# Mutating a helical minibinder against a polyketide cyclase family protein

The target is a Methanomicrobia protein, or possibly one domain of it, from the polyketide cyclase/dehydrase and lipid transport family. Its site is a largely hydrophobic surface assembled from loop, strand and helix residues.

Target sequence: MSMIPSPAACFGSLVREIRAETVIAAPPEAVWRVLTDFAAYPDWNPFIRSIEGKPWVGTRLSVEIRPPGMKSMRFRPKVLRVAKGHELRWVGRVLIAGLLDGEHRFTIIPEGDGSRFVQAEVFTGLLVPIVALTETLRATQLGFLLMNRALRERVEGSALRKPS

Starting binder, with 63 residues and three helices: EDYDKAFEEIFKKNGDYGLSPEQSKELYKMFKKAVEKVEKSDDKEEQKRIADAFLDELQRKFQ

The predicted pose of the binder on its target:
Amino acid sequence: MSMIPSPAACFGSLVREIRAETVIAAPPEAVWRVLTDFAAYPDWNPFIRSIEGKPWVGTRLSVEIRPPGMKSMRFRPKVLRVAKGHELRWVGRVLIAGLLDGEHRFTIIPEGDGSRFVQAEVFTGLLVPIVALTETLRATQLGFLLMNRALRERVEGSALRKPS
Amino acid sequence: EDYDKAFEEIFKKNGDYGLSPEQSKELYKMFKKAVEKVEKSDDKEEQKRIADAFLDELQRKFQ
């Protein structure tokens, strides 16, 4: 009896989710404006270094990420959903579909006078068990946390630094 | 079911994604070798090193 189940059982583990969230003292519309201003990403986002393309369903983006402690990687995800003020979702693949896919979701939820921002990714595919043995998922989780903090600071900093 | 069969099924579905038959065989060989090394190991740090090496080689050969 091995510590690793049969290959079929390992494929049952072909899905991993990572998730991070934060509360932002600003309405969803203010969070959405920063989230979708792709041109400004290099100015503030320590994890998603750049996004090229349009936030329209069906378009391909060019996204550069840099998980902490890892080299930058570039993906070309397809936009699946754009719900203004609420959700931006895309799906990307590493090499071919089925080997490693990631569905990335940003969700903005009204909470009191502010917002709860949720960043999540569901990884699926044959490579997930191998990727899970590396630091990749942990580094990506930390990347989400760093991005969420930077987003909060940028959104809240704009509101607070201009008391005229 | 083994990784050979699962890999073939995924590859049949995605054969249009720009891999040559030679590249596909190379990817399969790399994957199978990495899985075999991981399955032979009971040391988590060794398994991590094997997985890291596989991903590094994958990125180098197919980027």

All structures and effects on binding here were computed, not measured. Each variant was made from, and compared with, the best design so far, called the template. Residues belong to the binder unless marked as the target's.

## A6→S and F31→A

In helix 1, A6 had no steady contact, while F31 in helix 2 rested on target L126 and L127. In a word, the prediction was worse. The binder could not be placed with confidence, possibly because alanine left a gap where the ring had been, though the serine may have contributed.

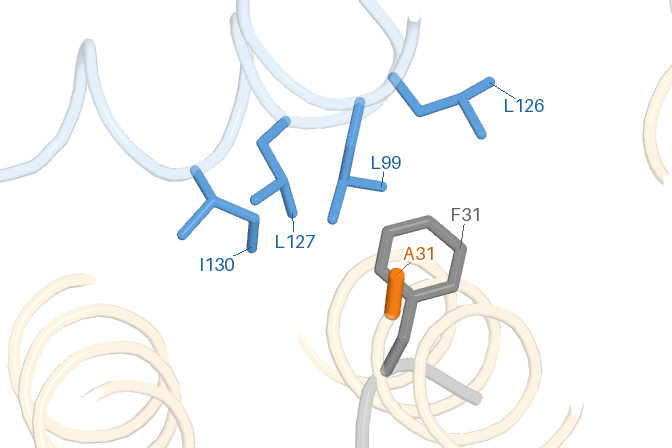
F31→A, with the old side chain in gray, the new one in orange, and target L99, L126, L127 and I130 in blue. Here and below, any dashes link polar atoms that lie close in one sampled model; the discussion ignores those that don't recur across predictions.

## Y3→F, A51→G and D52→K

Y3 in helix 1 touched target P7, F11 and L126; in helix 3, A51 met target L133 and D52 met target T134. Computed against the template, the outcome was negative for binding. No reliable pose emerged. Glycine may have loosened the helix, but the lost hydroxyl and reversed charge were also candidates.

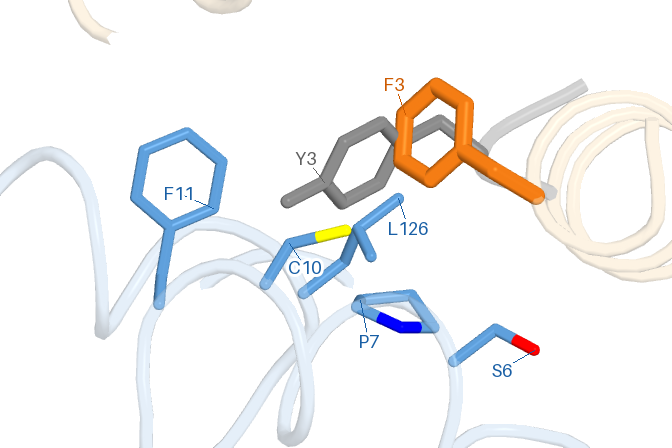
Y3→F beside target P7, F11 and L126.

## L27→F, K48→H and L55→V

L27 in helix 2 lay against target L95, while K48 and L55 in helix 3 met target E135 and V131, respectively. Carrying these mutations, the binder was impaired in predicted binding. It shifted, bringing F27 onto target L99 and L127 and V55 onto target L95, while H48 hydrogen-bonded to the backbone of target L133. These gains apparently did not offset losses at Y3, F7 and Y17.

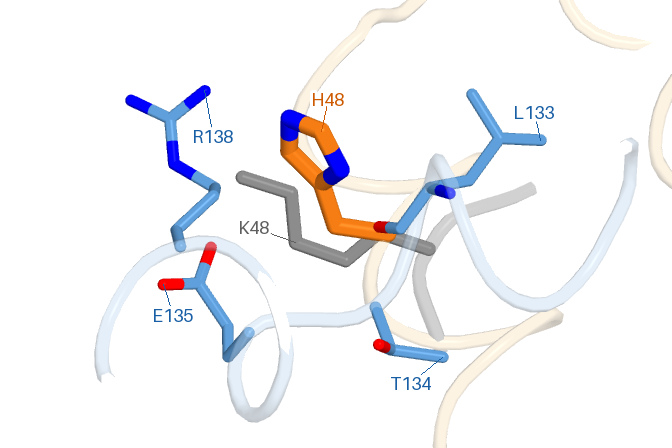
K48→H beside target L133, E135 and R138.

## G15→P and Q47→V

G15, in the loop after helix 1, had no lasting contact, and Q47 in helix 3 grazed target L133. The prediction, in short, was far worse. With no dependable pose, contacts could not explain this, though proline may have forbidden a turn that glycine allowed.

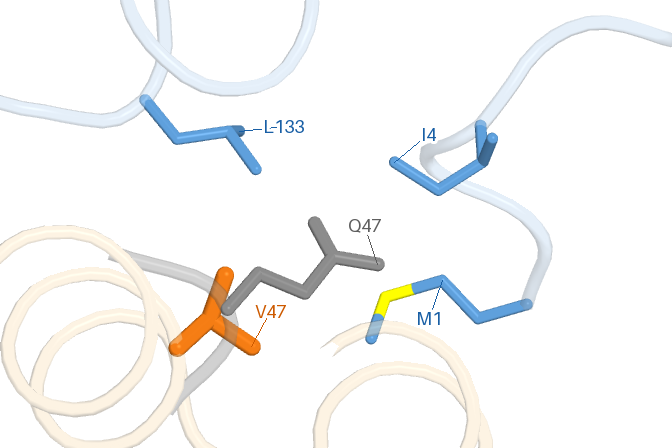
Q47→V near target M1, I4 and L133.

## A51→D

The methyl group of A51 in helix 3 sat against target L133. The computed outcome was strongly negative for binding. The complex could no longer be modelled confidently, probably because a larger, charged group had to shed water to fit against a hydrophobic surface.

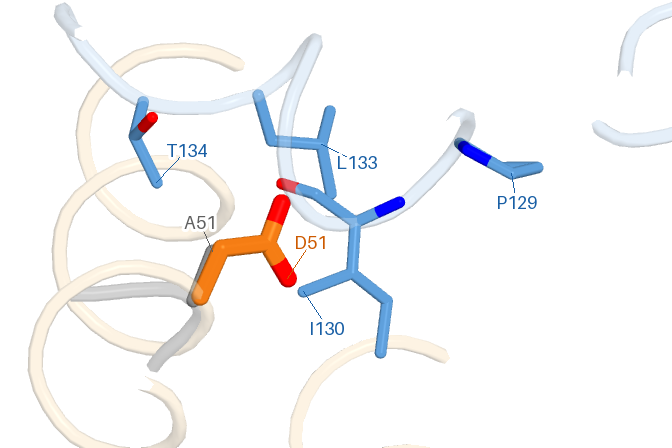
A51→D beside target P129, I130, L133 and T134.

## V38→I

V38 in helix 2 also touched target L133. With this mutation, the binder improved in predicted binding and became the template. I38 kept the contact, and its extra carbon plausibly filled the space better, although F7 lost touch with target L99.

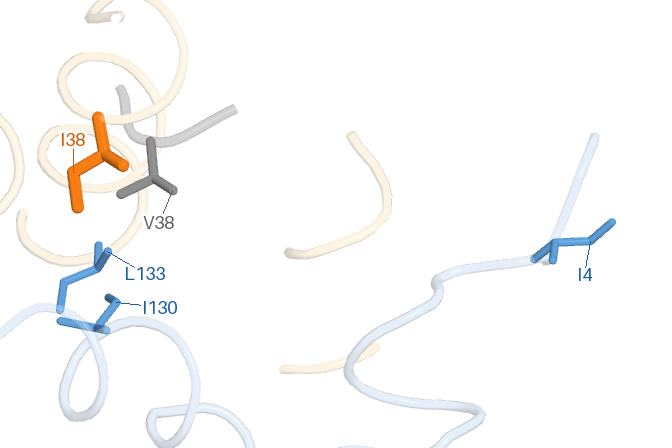
V38→I beside target I4, I130 and L133.

## E39→Q and K44→P

Neither E39 in helix 2 nor K44 in helix 3 engaged the target steadily. Summed up in a word, the prediction was neutral, and the template stayed. Q39 only brushed target M3, P44 found no partner, and Y3 left target L126, so the pair seemed to add little.

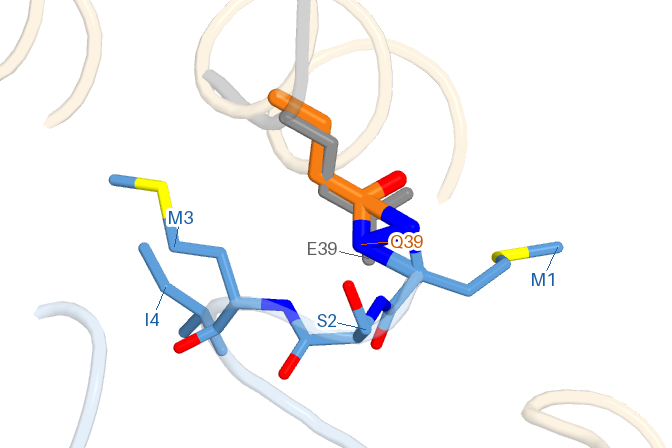
E39→Q near target M1, S2, M3 and I4.

## K44→P, Q47→M and L58→F

Along helix 3, K44 had no steady partner, Q47 skimmed target L133, and L58 leaned on target L95. The computed effect on binding was flat, and the variant was set aside. P44 and M47 reached target P7, M47 also met target A8, and F58 covered target L95 and I96. L55 traded target I130 for target T134, which may have cancelled any gain.

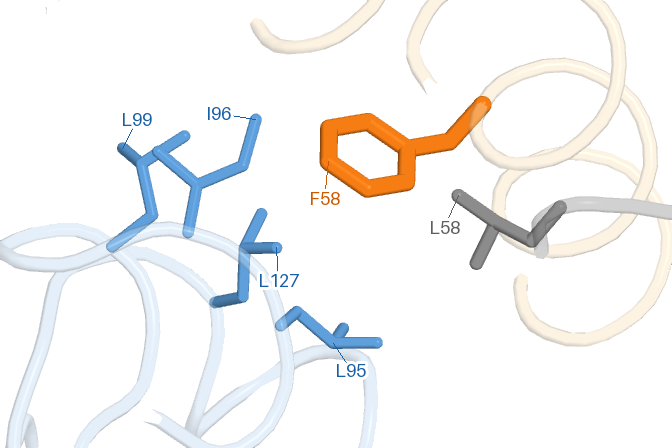
L58→F among target L95, I96, L99 and L127.

## I10→N

I10 in helix 1 nestled against target G98, L99 and L126. Carrying asparagine, the binder was predicted to bind less well. Of those partners, N10 kept only target L126, and new contacts elsewhere did not compensate. A polar amide was probably a poor match for this greasy patch.

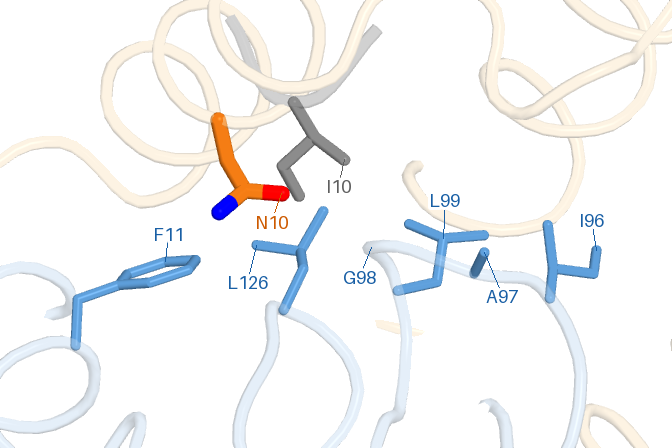
I10→N beside target G98, L99 and L126.

## F7→I, F31→K and F62→Y

F7 in helix 1 now lacked a steady contact, F31 in helix 2 covered target L126, L127 and I130, and F62 in helix 3 met target L95. Put briefly, the prediction was far worse. No trustworthy pose remained. Burying lysine among three hydrophobic residues was a likely cause, though it was not tested alone.

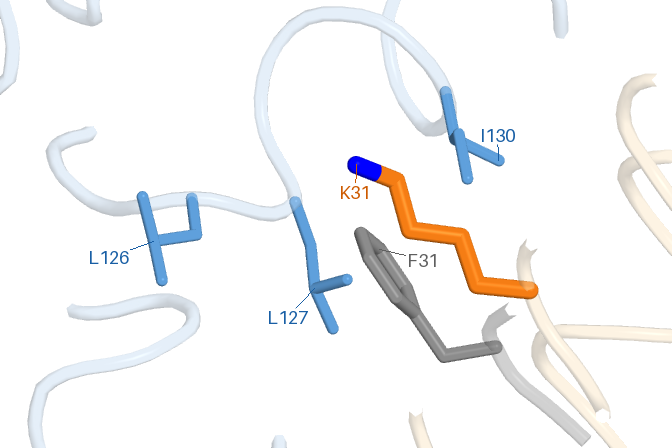
F31→K facing target L126, L127 and I130.

## F7→M

Here F7, still without a steady partner, changed alone. Against the template, the computed result was negative for binding. M7 reached target L126, but the binder moved and I10 lost target G98. The ring may have been bracing helix 1 in a way that flexible methionine could not.

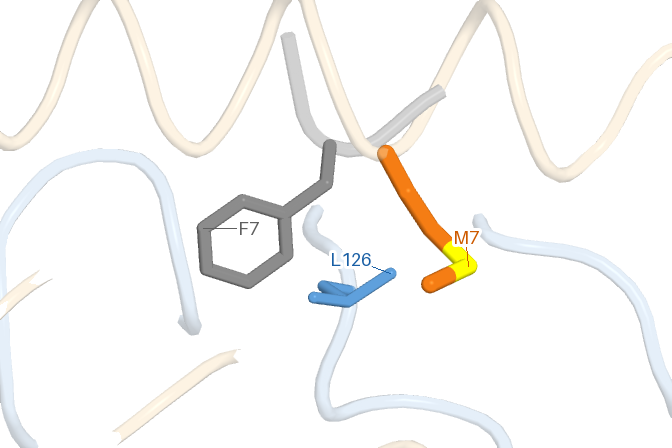
F7→M beside target L126.

## Y17→E and K44→P

Loop residue Y17 lay across target R93, I96 and A97, while K44 in helix 3 had no regular contact. With both mutations, the binder improved in modelled binding and became the template. E17 formed a salt bridge with target R93, F7 regained target L99, and I10 gained target I96. P44 stayed unengaged and had appeared in two neutral variants, making charge pairing the likelier, though unisolated, explanation.

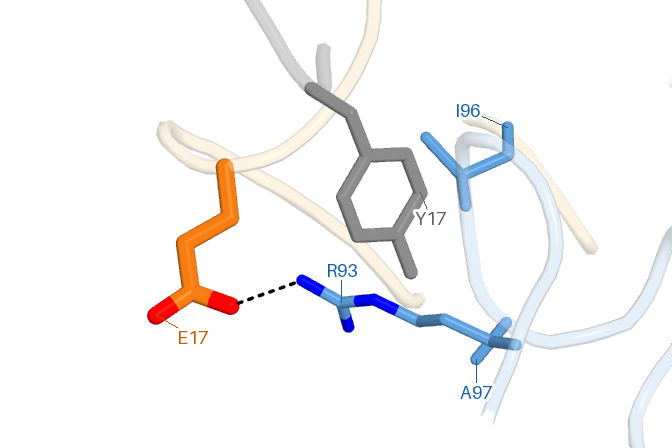
Y17→E beside target R93, I96 and A97.

## A6→E, L19→I and A34→F

A6 in helix 1 grazed target L126, loop residue L19 rested on target I96, and A34 in helix 2 brushed target I130. The one-word prediction was worse. F34 pressed on target I130, I19 scarcely reached target I96, and E6 had no partner. The pose shifted, perhaps pushed by the bulky ring, and Y3, F7 and I10 lost contacts.

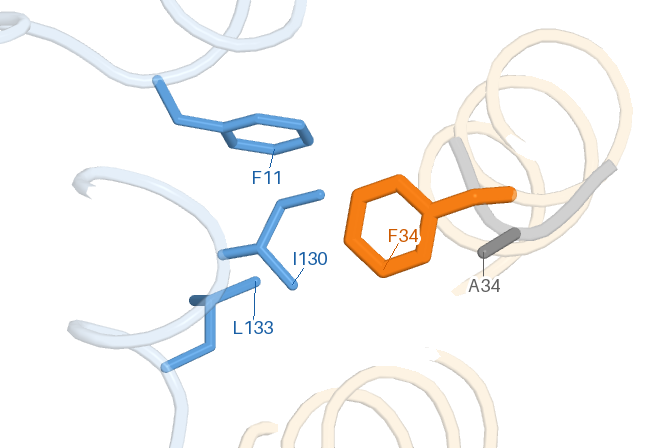
A34→F beside target F11, I130 and L133.

## N14→L, Q47→R and A51→V

N14 in helix 1 touched target I96 and hydrogen-bonded to the backbone of target A97. In helix 3, Q47 skimmed target L133, and A51 fitted against target I130 and L133. The computed outcome was sharply negative for binding, with no credible pose. Leucine cannot make that hydrogen bond, and valine may have crowded a tight spot; either could have mattered.

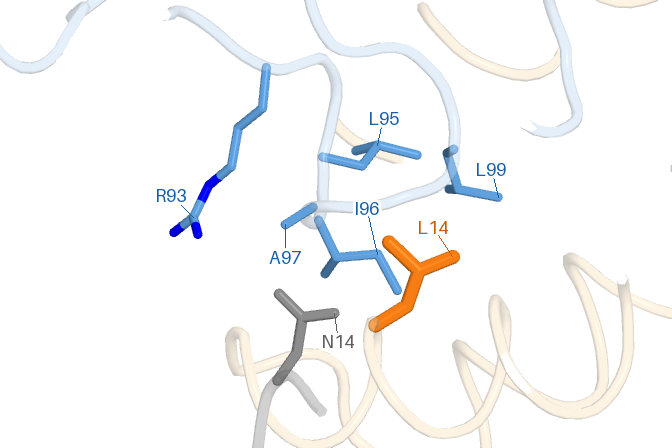
N14→L near target R93, I96 and A97.

## K48→R and L58→V

In helix 3, K48 lay along target E135 and L58 against target L95. Bearing this pair, the binder was weaker in predicted binding. R48 made only glancing contacts, V58 touched target L95 and I96, and D52 gained a hydrogen bond to the backbone of target E135. However, Y3 and F31 lost target L126 and I10 lost target I96, which probably cost more.

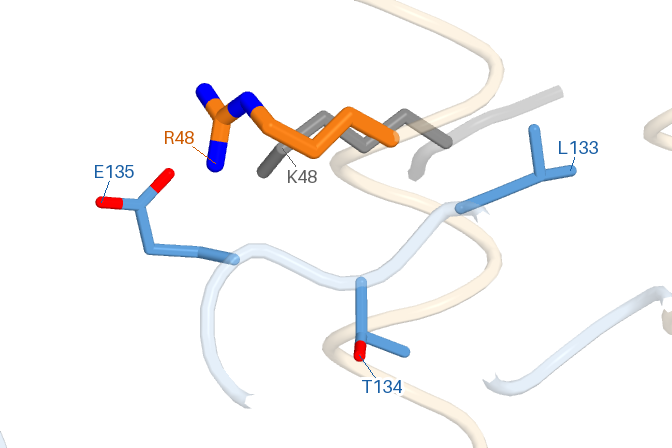
K48→R beside target L133, T134 and E135.

## N14→M, E17→R and K48→L

N14 in helix 1 bonded to the backbone of target A97, E17 in the loop paired with target R93, and K48 in helix 3 met target E135. In sum, the prediction was far worse. In a shifted pose, M14 touched target G98 and L99, R17 touched target A97, and L48 hardly engaged. Losing both hydrogen bond and salt bridge, with a like charge introduced near target R93, plausibly explained the drop.

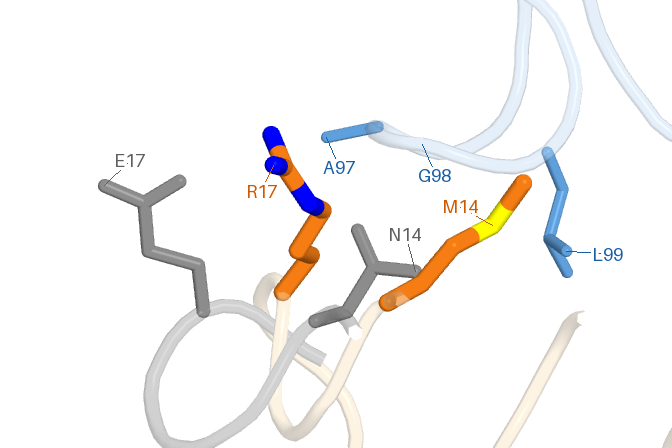
N14→M and E17→R near target A97, G98 and L99.

## E1→F and L58→F

E1, at the amino terminus, had no stable contact, and L58 in helix 3 touched target L95. The computed outcome was positive for binding, and this variant became the template. F1 found target F11 and L126, while F58 spread over target V94, L95, L99 and L127. Broader hydrophobic coverage likely helped, but L58→F had also appeared in a neutral variant, so the gain may have depended on F1 or the changed template.

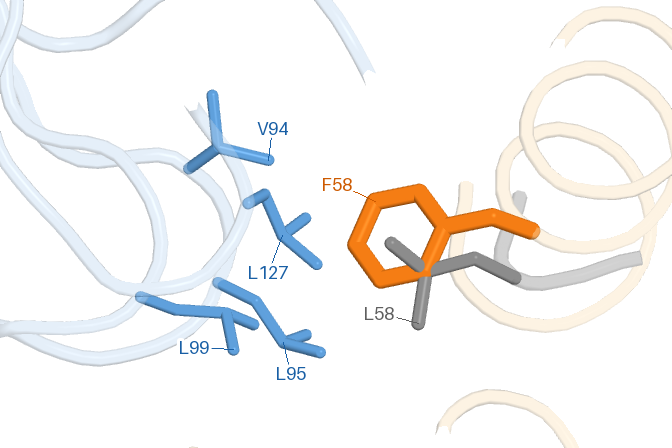
L58→F among target V94, L95, L99 and L127.

## F11→L, E39→Q and Q47→M

The binder's own F11, in helix 1, rested on target I96; E39 in helix 2 was unengaged, and Q47 in helix 3 grazed target L133. Carrying all three mutations, the binder improved in predicted binding and became the template. M47 settled onto target L133 and Y3 regained target L126, while L11 only brushed target I96 and Q39 target F11. Methionine plausibly suited the leucine better than glutamine had, though its share was not isolated.

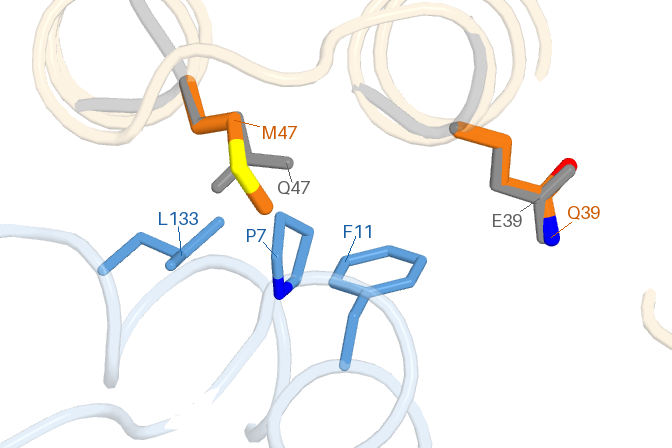
Q47→M and E39→Q near target P7, F11 and L133.

## A6→D and F58→Y

A6 in helix 1 lightly touched target L126, and F58 in helix 3 sat among target V94, L95 and L127. The prediction came down to two words: far worse. D6 remained marginal, Y58 kept only target L95, and I10 and N14 lost target I96. A hydroxyl in a hydrophobic cluster, a charge near target L126, or both may have been responsible.

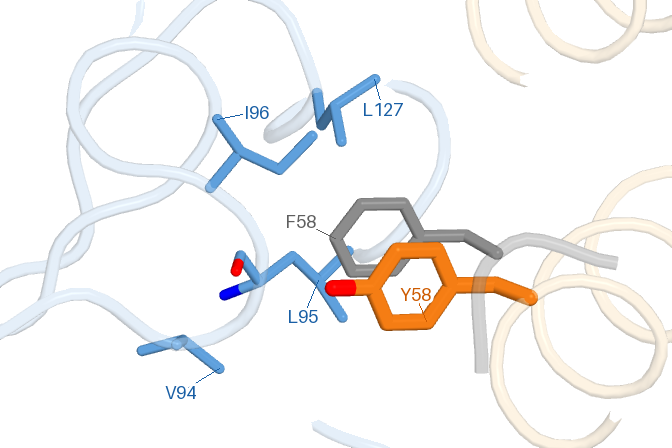
F58→Y among target V94, L95, I96 and L127.

## The final design

The best design carried E1→F, F11→L, Y17→E, V38→I, E39→Q, K44→P, Q47→M and L58→F. Its predicted binding was far better than the starting binder's, and its interface was modelled with confidence.

Final sequence: FDYDKAFEEILKKNGDEGLSPEQSKELYKMFKKAVEKIQKSDDPEEMKRIADAFLDEFQRKFQ

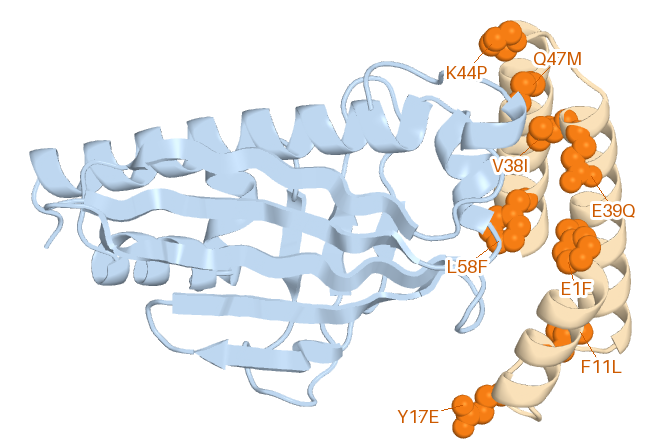
The final complex, with the target in pale blue, the binder in pale orange, and side chains that differ from the start as orange spheres.

## What this target wants from a binder

The predictions favored a broad hydrophobic face. Aromatic rings carried its center, with F31 and F54 on target L127 and I130, and F58 and F62 on target L95. Y3, F7 and I10 covered target L126, L19 met target L95 and I96, and L27 met target L99. Around target L133, the favored arrangement was nonpolar I38 and M47 beside a small alanine at position 51.

Polar groups fared best where they had partners, as with N14 at the backbone of target A97 and K48 beside target E135. Glutamate at position 17 paired with target R93 when introduced, although neither that bridge nor the contacts of F1 appeared steadily in the final model.

Single mutations argued against aspartate at position 51, asparagine at 10 and methionine at 7. Less directly, combined mutations argued against removing the ring at 31, adding bulk at 34, or placing proline at 15, nonpolar residues at 14, arginine at 17 or tyrosine at 58. Overall, the predictions favored extending hydrophobic packing without moving the binder from its pose.